A three-helix minibinder against an LPP20-like lipoprotein domain

The target is a bacterial Lipoprotein LPP20-like domain-containing protein; the sequence used may be one domain of it.

Target sequence: MISIINKDKKMKSLLLISTSLALIFSGCSSSKPQANLPKGYPDWYLNPPKSDKFIYGVGQAKKQNPSMAKKVAANRARGEISQAVSAKVSTMIKDFMQESGIGENAQALEFNEAVTKTVSSNVLNGSTISKIEQSKDGTIFVLIEMSTEEMKKEAVKAAQNNEALFNEFKARQGFSELEDAINNM
Starting binder sequence: SNDDDDEEAVDKIVAAMNELIEIYKKNGGKVTMKDLARVYKKYSPKMSEKQRFVLLFVLMMTYAHLKQQ

In silico complex, binder last:
């Protein structure tokens, strides 16, 4: 069955039905636990929120001291945000330079790594604990959120403040080659 | 002085990042290197060489993030 053929008219019907069902459920709680979750795991740990305004990371830790478990879990959640951003951006910048005909540019990759490291170390300044839960076995789970607008500002500031790598990149003429390629597109 | 110029440039460069994101959204979740080049050319006039370098790098970071979506 091809659902695409049914979408033109069924989609409008489904929207009307969904609106009516939403009115019926207007008093329903959104906090009910999920029956199919693994025991001891919060729903938001396995299925973090999606948002245009926030980036999320999750972390867990089990320590005999609950304050230490919370601190370790939070640091792991922040590390998850930083590593995911860092790994994706580094690979794509290398591929972008090769696709554009610039070739490999070690100074651009080094600059990107330095900016990414600075941003990841600054996540602590712009991130907060959004949710925290403890399981029966004493494991603490943490959800960390960071504003995407603040992350953009921190990335720009980190790039602006990296004077030594910019001056080295300029001295090797790497930026002029990159800018020429972009301007000729 | 320099701090004021740097802070104004931060706002402009973030605006450029947001414009590239809006192009991605308006084109049904697609963005190209020509889109990046167009945004770069729009925002780079009157910027210093260092500011243009920062602009290009964060647009590349934004582009890479959008391509992985």

The site is mostly helical. Its greasy part includes the target's Phe96, Phe111, Val156, Phe166, Phe169, Phe175 and Ile182. Around this lie charged target residues: Lys88, Lys152, Lys153 and Lys170 are positive, while Asp95, Glu99, Glu149, Glu163 and Glu179 are negative. Loops add Asp52 and Met185. The binder's helix 3 supplies most of the contact, with Phe53 and Leu56 among the target's phenylalanines and Lys50 and Arg52 pairing with Glu163 and Glu179. Helices 1 and 2 cover the flanks.

Structures and binding verdicts alike are computed, not measured; each verdict is a prediction resting on a modelled interface. Every candidate is compared with the template, the best design so far.

1. Candidate 1 combines K25E in helix 1 with K67Q in helix 3, and the pair is predicted to be damaging. The template stays as it is. Binder Lys25 forms a salt bridge with the target's Asp52, and Glu25 has none, as expected when two negative charges face each other. Lys67 rests against the target's Met92, a contact Gln67 does not keep. The two losses cannot be weighed separately.

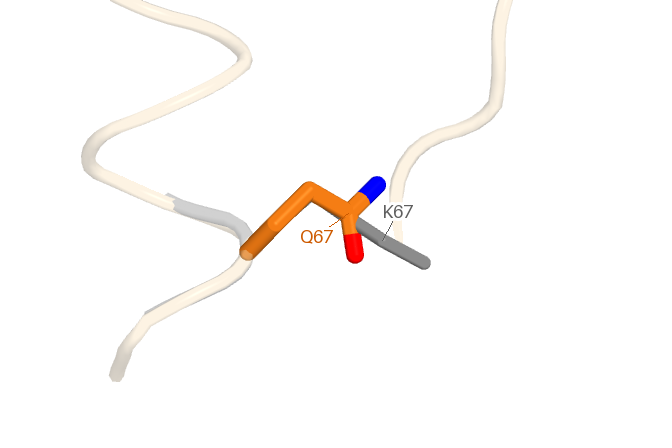
K67Q in close-up, with the old side chain gray and the new one orange; no target residue is close enough to be drawn. Dashes in these pictures mark polar contacts in a single prediction; the text counts only contacts that most of the models share.

2. V58F and K67L, both in helix 3, make up candidate 2. Together they are predicted to be advantageous, and this becomes the template. Val58 touches only the target's Val156; Phe58 reaches Leu21, Ala155, Val156 and Ala159. Leu67 now lies against target Leu15 instead of Met92. The larger nonpolar surface at 58 probably suits this greasy patch, but the pose also shifts, and the pair's gain cannot be divided. Lys25 loses its salt bridge with Asp52 here.

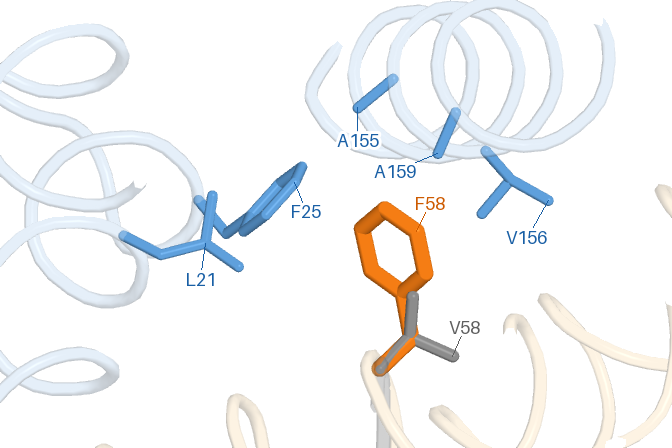
V58F in close-up, with the target's Leu21, Phe25, Ala155, Val156 and Ala159.

3. Candidate 3 makes one change, F57M in helix 3. A predicted gain follows, and Met57 enters the template. Phe57 sits against the target's Phe96, while Met57 touches both Phe96 and Phe111. A flexible, nonpolar side chain may simply adapt better between these rings. The salt bridge from binder Lys25 to Asp52 also returns, although some contacts made by Met60, Met61 and Ala64 disappear.

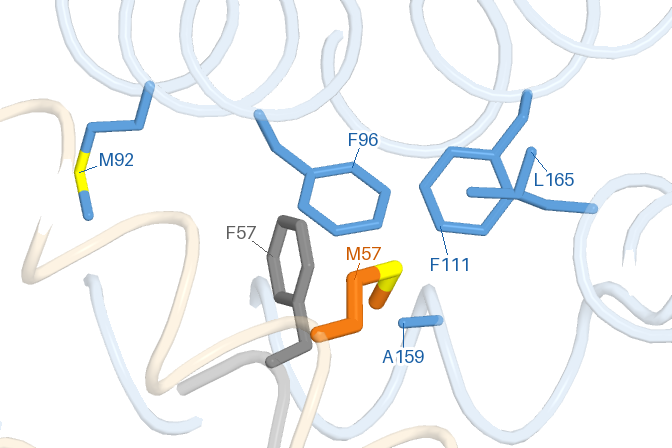
F57M in close-up, with the target's Met92, Phe96, Phe111, Ala159 and Leu165.

4. With F58L, candidate 4 revisits the middle of helix 3, and the change is predicted to be damaging. Phe58 stays in the template. Leu58 still meets the target's Ala155 and Val156 but no longer reaches Ala159, which fits its smaller size. The pose shifts too: Met57 loses Phe96, Met61 loses Met92, and Lys41 loses its hydrogen bond to the backbone of Met185. Since this change is made alone, it shows a modelled preference for Phe over Leu here.

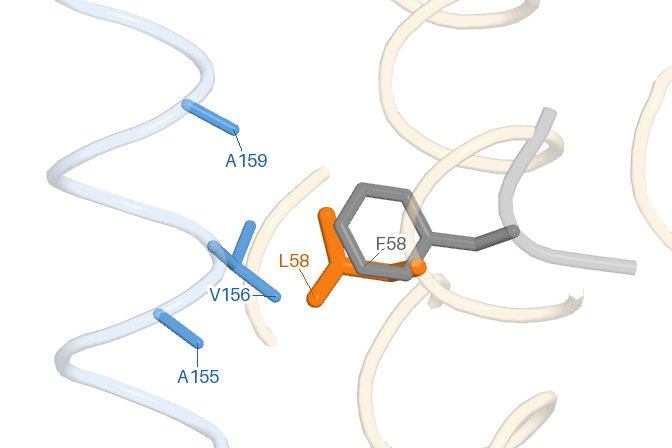
F58L in close-up, with the target's Ala155, Val156 and Ala159.

5. Candidate 5 pairs V10T in helix 1 with H65E in helix 3. This is a predicted gain, and both changes join the template. Thr10 keeps Val10's contacts with the target's Lys153, Val156 and Lys157 and adds a hydrogen bond to Gln160. At 65, His makes no lasting contact, whereas Glu forms a salt bridge with Lys88. Opposite charges offer a likely reason for part of the gain, but the two changes are not tested apart.

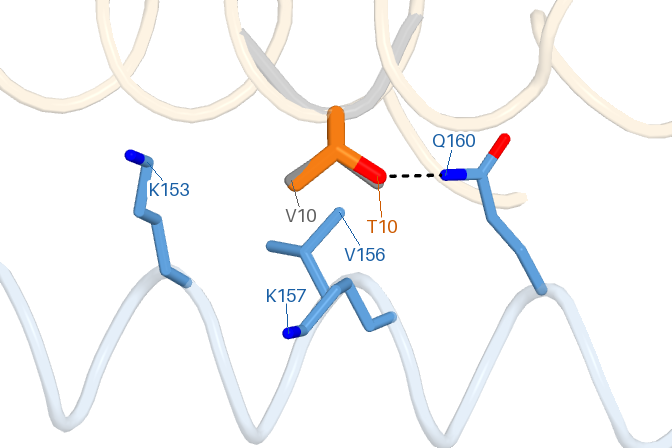
V10T in close-up, with the target's Lys153, Val156, Lys157 and Gln160.

6. In candidate 6, L55Q and Q68R both fall in helix 3, and the pair is predicted to be tolerated, with no clear gain or loss. The template is unchanged. Position 55 has no lasting target contact with either residue. Gln68 has none either, while Arg68 forms a salt bridge with the target's Asp95. The added charge pair fits simple electrostatics, yet it brings no visible advantage in this combination.

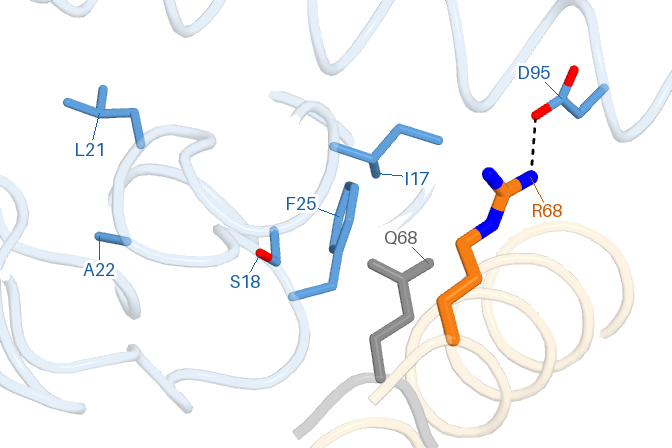
Q68R in close-up, with the target's Ile17, Ser18, Leu21, Ala22, Phe25 and Asp95.

7. M57L and E65D, again in helix 3, form candidate 7, and a predicted loss results. The template keeps Met57 and Glu65. Met57 touches the target's Ile93, Phe96, Phe111 and Leu165; Leu57 keeps only Phe96. Asp65 gives up the salt bridge with Lys88, perhaps because its side chain is shorter, and instead hydrogen-bonds to Ser26 and lies against Ala22. Which change costs more is unknown.

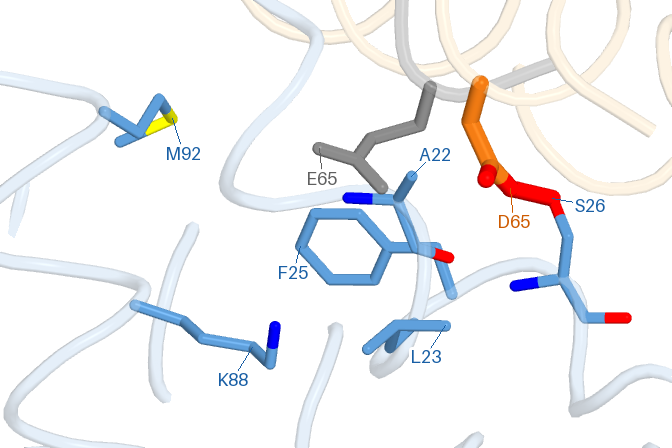
E65D in close-up, with the target's Ala22, Leu23, Phe25, Ser26, Lys88 and Met92.

8. Candidate 8 carries Y63L and A64I, neighbors in helix 3. Together they are predicted to be advantageous, and the template takes both. Neither Tyr63 nor Leu63 has a lasting target contact. Ala64 has none, but Ile64 lies against the target's Asp95 and Glu99. The longer nonpolar side chain at 64 plausibly helps by covering more surface, though the part played by position 63 remains open.

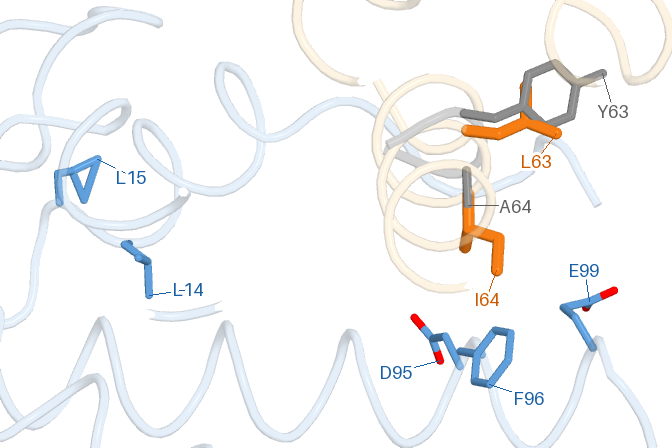
A64I and Y63L in close-up, with the target's Leu14, Leu15, Asp95, Phe96 and Glu99.

9. Q68R returns in candidate 9, this time alone, and is predicted to be tolerated: the outcome is about level with the template, which stays. Gln68 has only slight contact with the target's Asp95. Arg68 forms a salt bridge with it and also touches Met11. Elsewhere, binder Ala37 loses its contact with Ile182. The contacts do not show why the extra charge pair fails to register as a gain.

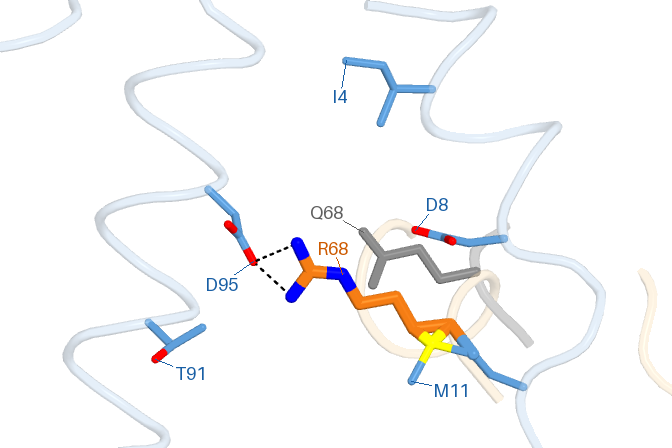
Q68R in close-up, with the target's Ile4, Asp8, Met11, Thr91 and Asp95.

10. Candidate 10 puts D11E in helix 1 and K30T in the loop after it. The prediction is neutral, and the template remains. Asp11 only grazes the target's Lys153, and Glu11 makes no lasting contact. Position 30 touches nothing on the target before or after. With so little interface involved, a level result is unsurprising, even though Glu65 gains a contact with Met92.

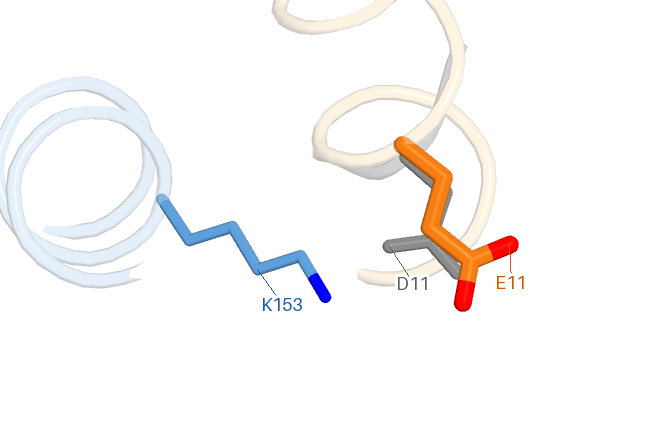
D11E in close-up, with the target's Lys153.

11. Candidate 11 brings V14K in helix 1 together with Q68L in helix 3, and a large predicted loss follows. The template is kept. Val14 lies against the target's Lys152 and Lys153. Lys14 pairs with Glu149 and still touches Lys153, but it places a positive charge beside two others, so repulsion is a reasonable suspicion. Leu68 makes no lasting contact. The pose shifts, and binder Asn18 loses its hydrogen bond to Lys152.

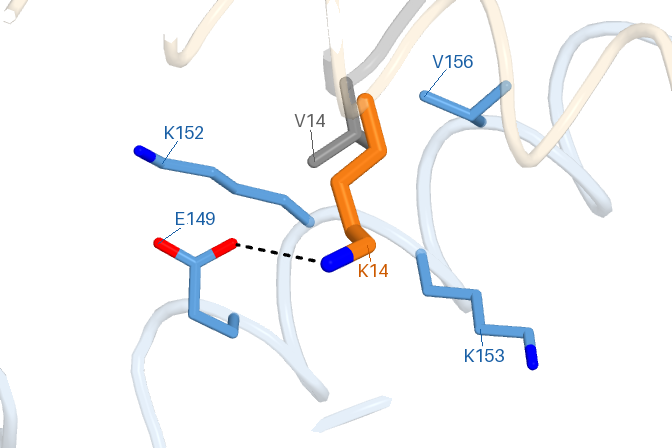
V14K in close-up, with the target's Glu149, Lys152, Lys153 and Val156.

12. I13L in helix 1 and R52F in helix 3 make candidate 12, which is predicted to be severely damaging. The template does not change. In it, Ile13 rests on the target's Val156, and Arg52 touches Phe175 while holding a salt bridge with Glu179. Phe52 cannot supply that charge, which may matter. However, the model does not place this candidate reliably, so its new contacts cannot be read and the blame cannot be assigned.

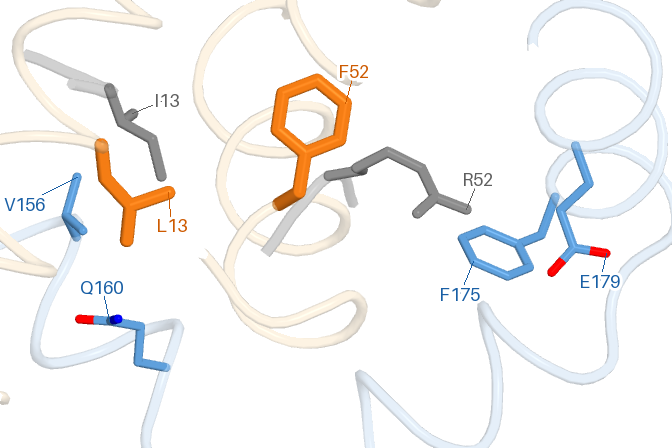
R52F and I13L in close-up, with the target's Val156, Gln160, Phe175 and Glu179.

13. A single change, S44K in helix 2, defines candidate 13. It is predicted to be tolerated, roughly matching the template, which stays. Ser44 has no lasting target contact; Lys44 reaches the target's Asn183 and forms a hydrogen bond. One extra polar contact at the edge of the site appears to add little.

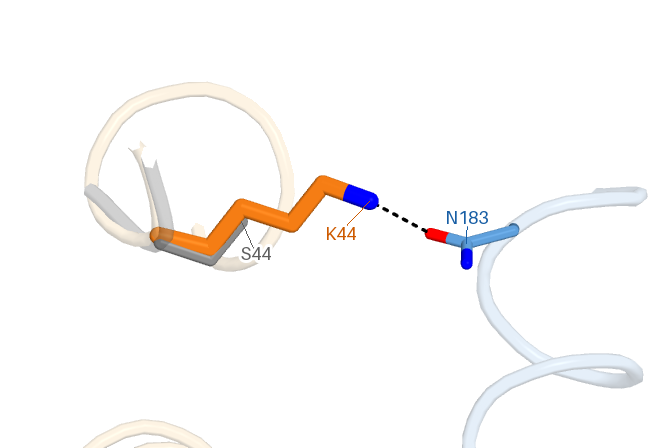
S44K in close-up, with the target's Asn183.

14. Candidate 14 joins N18H in helix 1 to Y40W in helix 2, and the outcome is predicted to be even with the template, which is retained. His18 keeps the hydrogen bond to the target's Glu149 but not the one to Lys152. Trp40 gives up Tyr40's hydrogen bond to Glu179 and adds contact with Phe175 beside Glu179 and Ile182. More aromatic surface may offset the lost polar contact, although Lys25 also loses its salt bridge with Asp52.

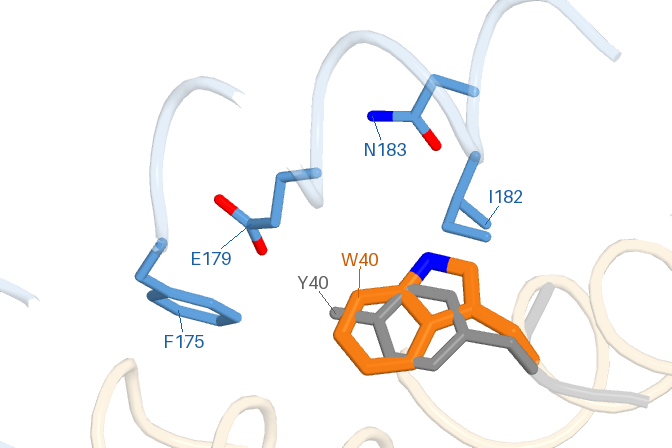
Y40W in close-up, with the target's Phe175, Glu179, Ile182 and Asn183.

15. With I21T in helix 1 and M57Y in helix 3, candidate 15 is predicted to be strongly damaging. Met57 and Ile21 remain in the template. Ile21 has only a faint contact with the target's Lys152, and Thr21 has none that lasts. Tyr57 meets Ile93, Phe96 and Leu165 but loses Phe111, and neighboring Phe53 loses Phe96. Tyr's polar hydroxyl may be unwelcome in so greasy a setting, but I21T could share the cost.

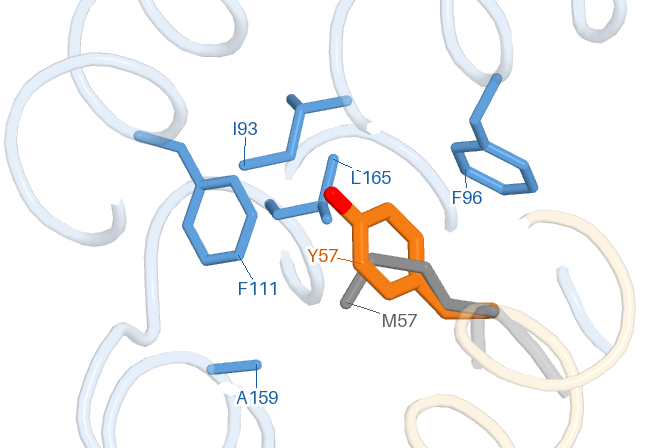
M57Y in close-up, with the target's Ile93, Phe96, Phe111, Ala159 and Leu165.

16. Candidate 16 has A37L in helix 2 and M60F in helix 3, a pair predicted to be damaging. The template stands. Leu37 touches the same target residues as Ala37, Ile182 and Met185, so its added size wins no new partner. Phe60 keeps Phe96 but loses Glu99. Lys41 and Arg52 gain contacts nearby, so the contact changes are mixed and do not fully explain the loss.

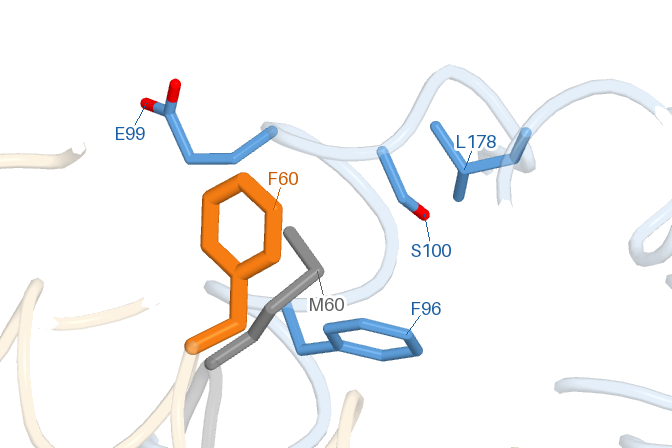
M60F in close-up, with the target's Phe96, Glu99, Ser100 and Leu178.

The best design overall is candidate 8, a large predicted gain over the starting binder. It combines V10T, F57M, V58F, Y63L, A64I, H65E and K67L.

Final binder sequence: SNDDDDEEATDKIVAAMNELIEIYKKNGGKVTMKDLARVYKKYSPKMSEKQRFVLLMFLMMTLIELLQQ

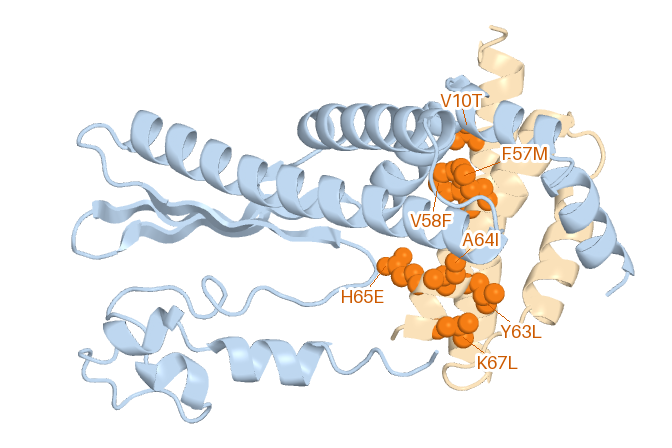
The whole final complex, with the target pale blue, the binder pale orange, and the side chains that differ from the start shown as orange spheres.

What this target wants from a binder, as far as the predictions favor anything, is a nonpolar helix 3 framed by well-matched charges. Phe53, Leu56, Met57, Phe58 and Met61 cover the greasy center. At 57, Met is favored over Phe in a direct test; Leu and Tyr also fare worse, but only alongside other changes. At 58, Phe is favored over Leu directly, and over Val in a pair. Ile64 extends the nonpolar surface, with its benefit shared with Leu63.

Around that center, the modelled charge pairs are worth keeping: Lys25 with Asp52, Glu49 with Lys170, Lys50 with Glu163, Arg52 with Glu179 and Glu65 with Lys88. In helix 1, Thr10 combines nonpolar contact with a hydrogen bond to Gln160, while Val14 suits the surface beside Lys152 and Lys153.

The predictions advise against a negative residue at 25, a positive one at 14, and loss of the charge at 52, though each was tried with a second change. Extra polar contacts at the rim, as with Arg68 or Lys44, look tolerable rather than useful.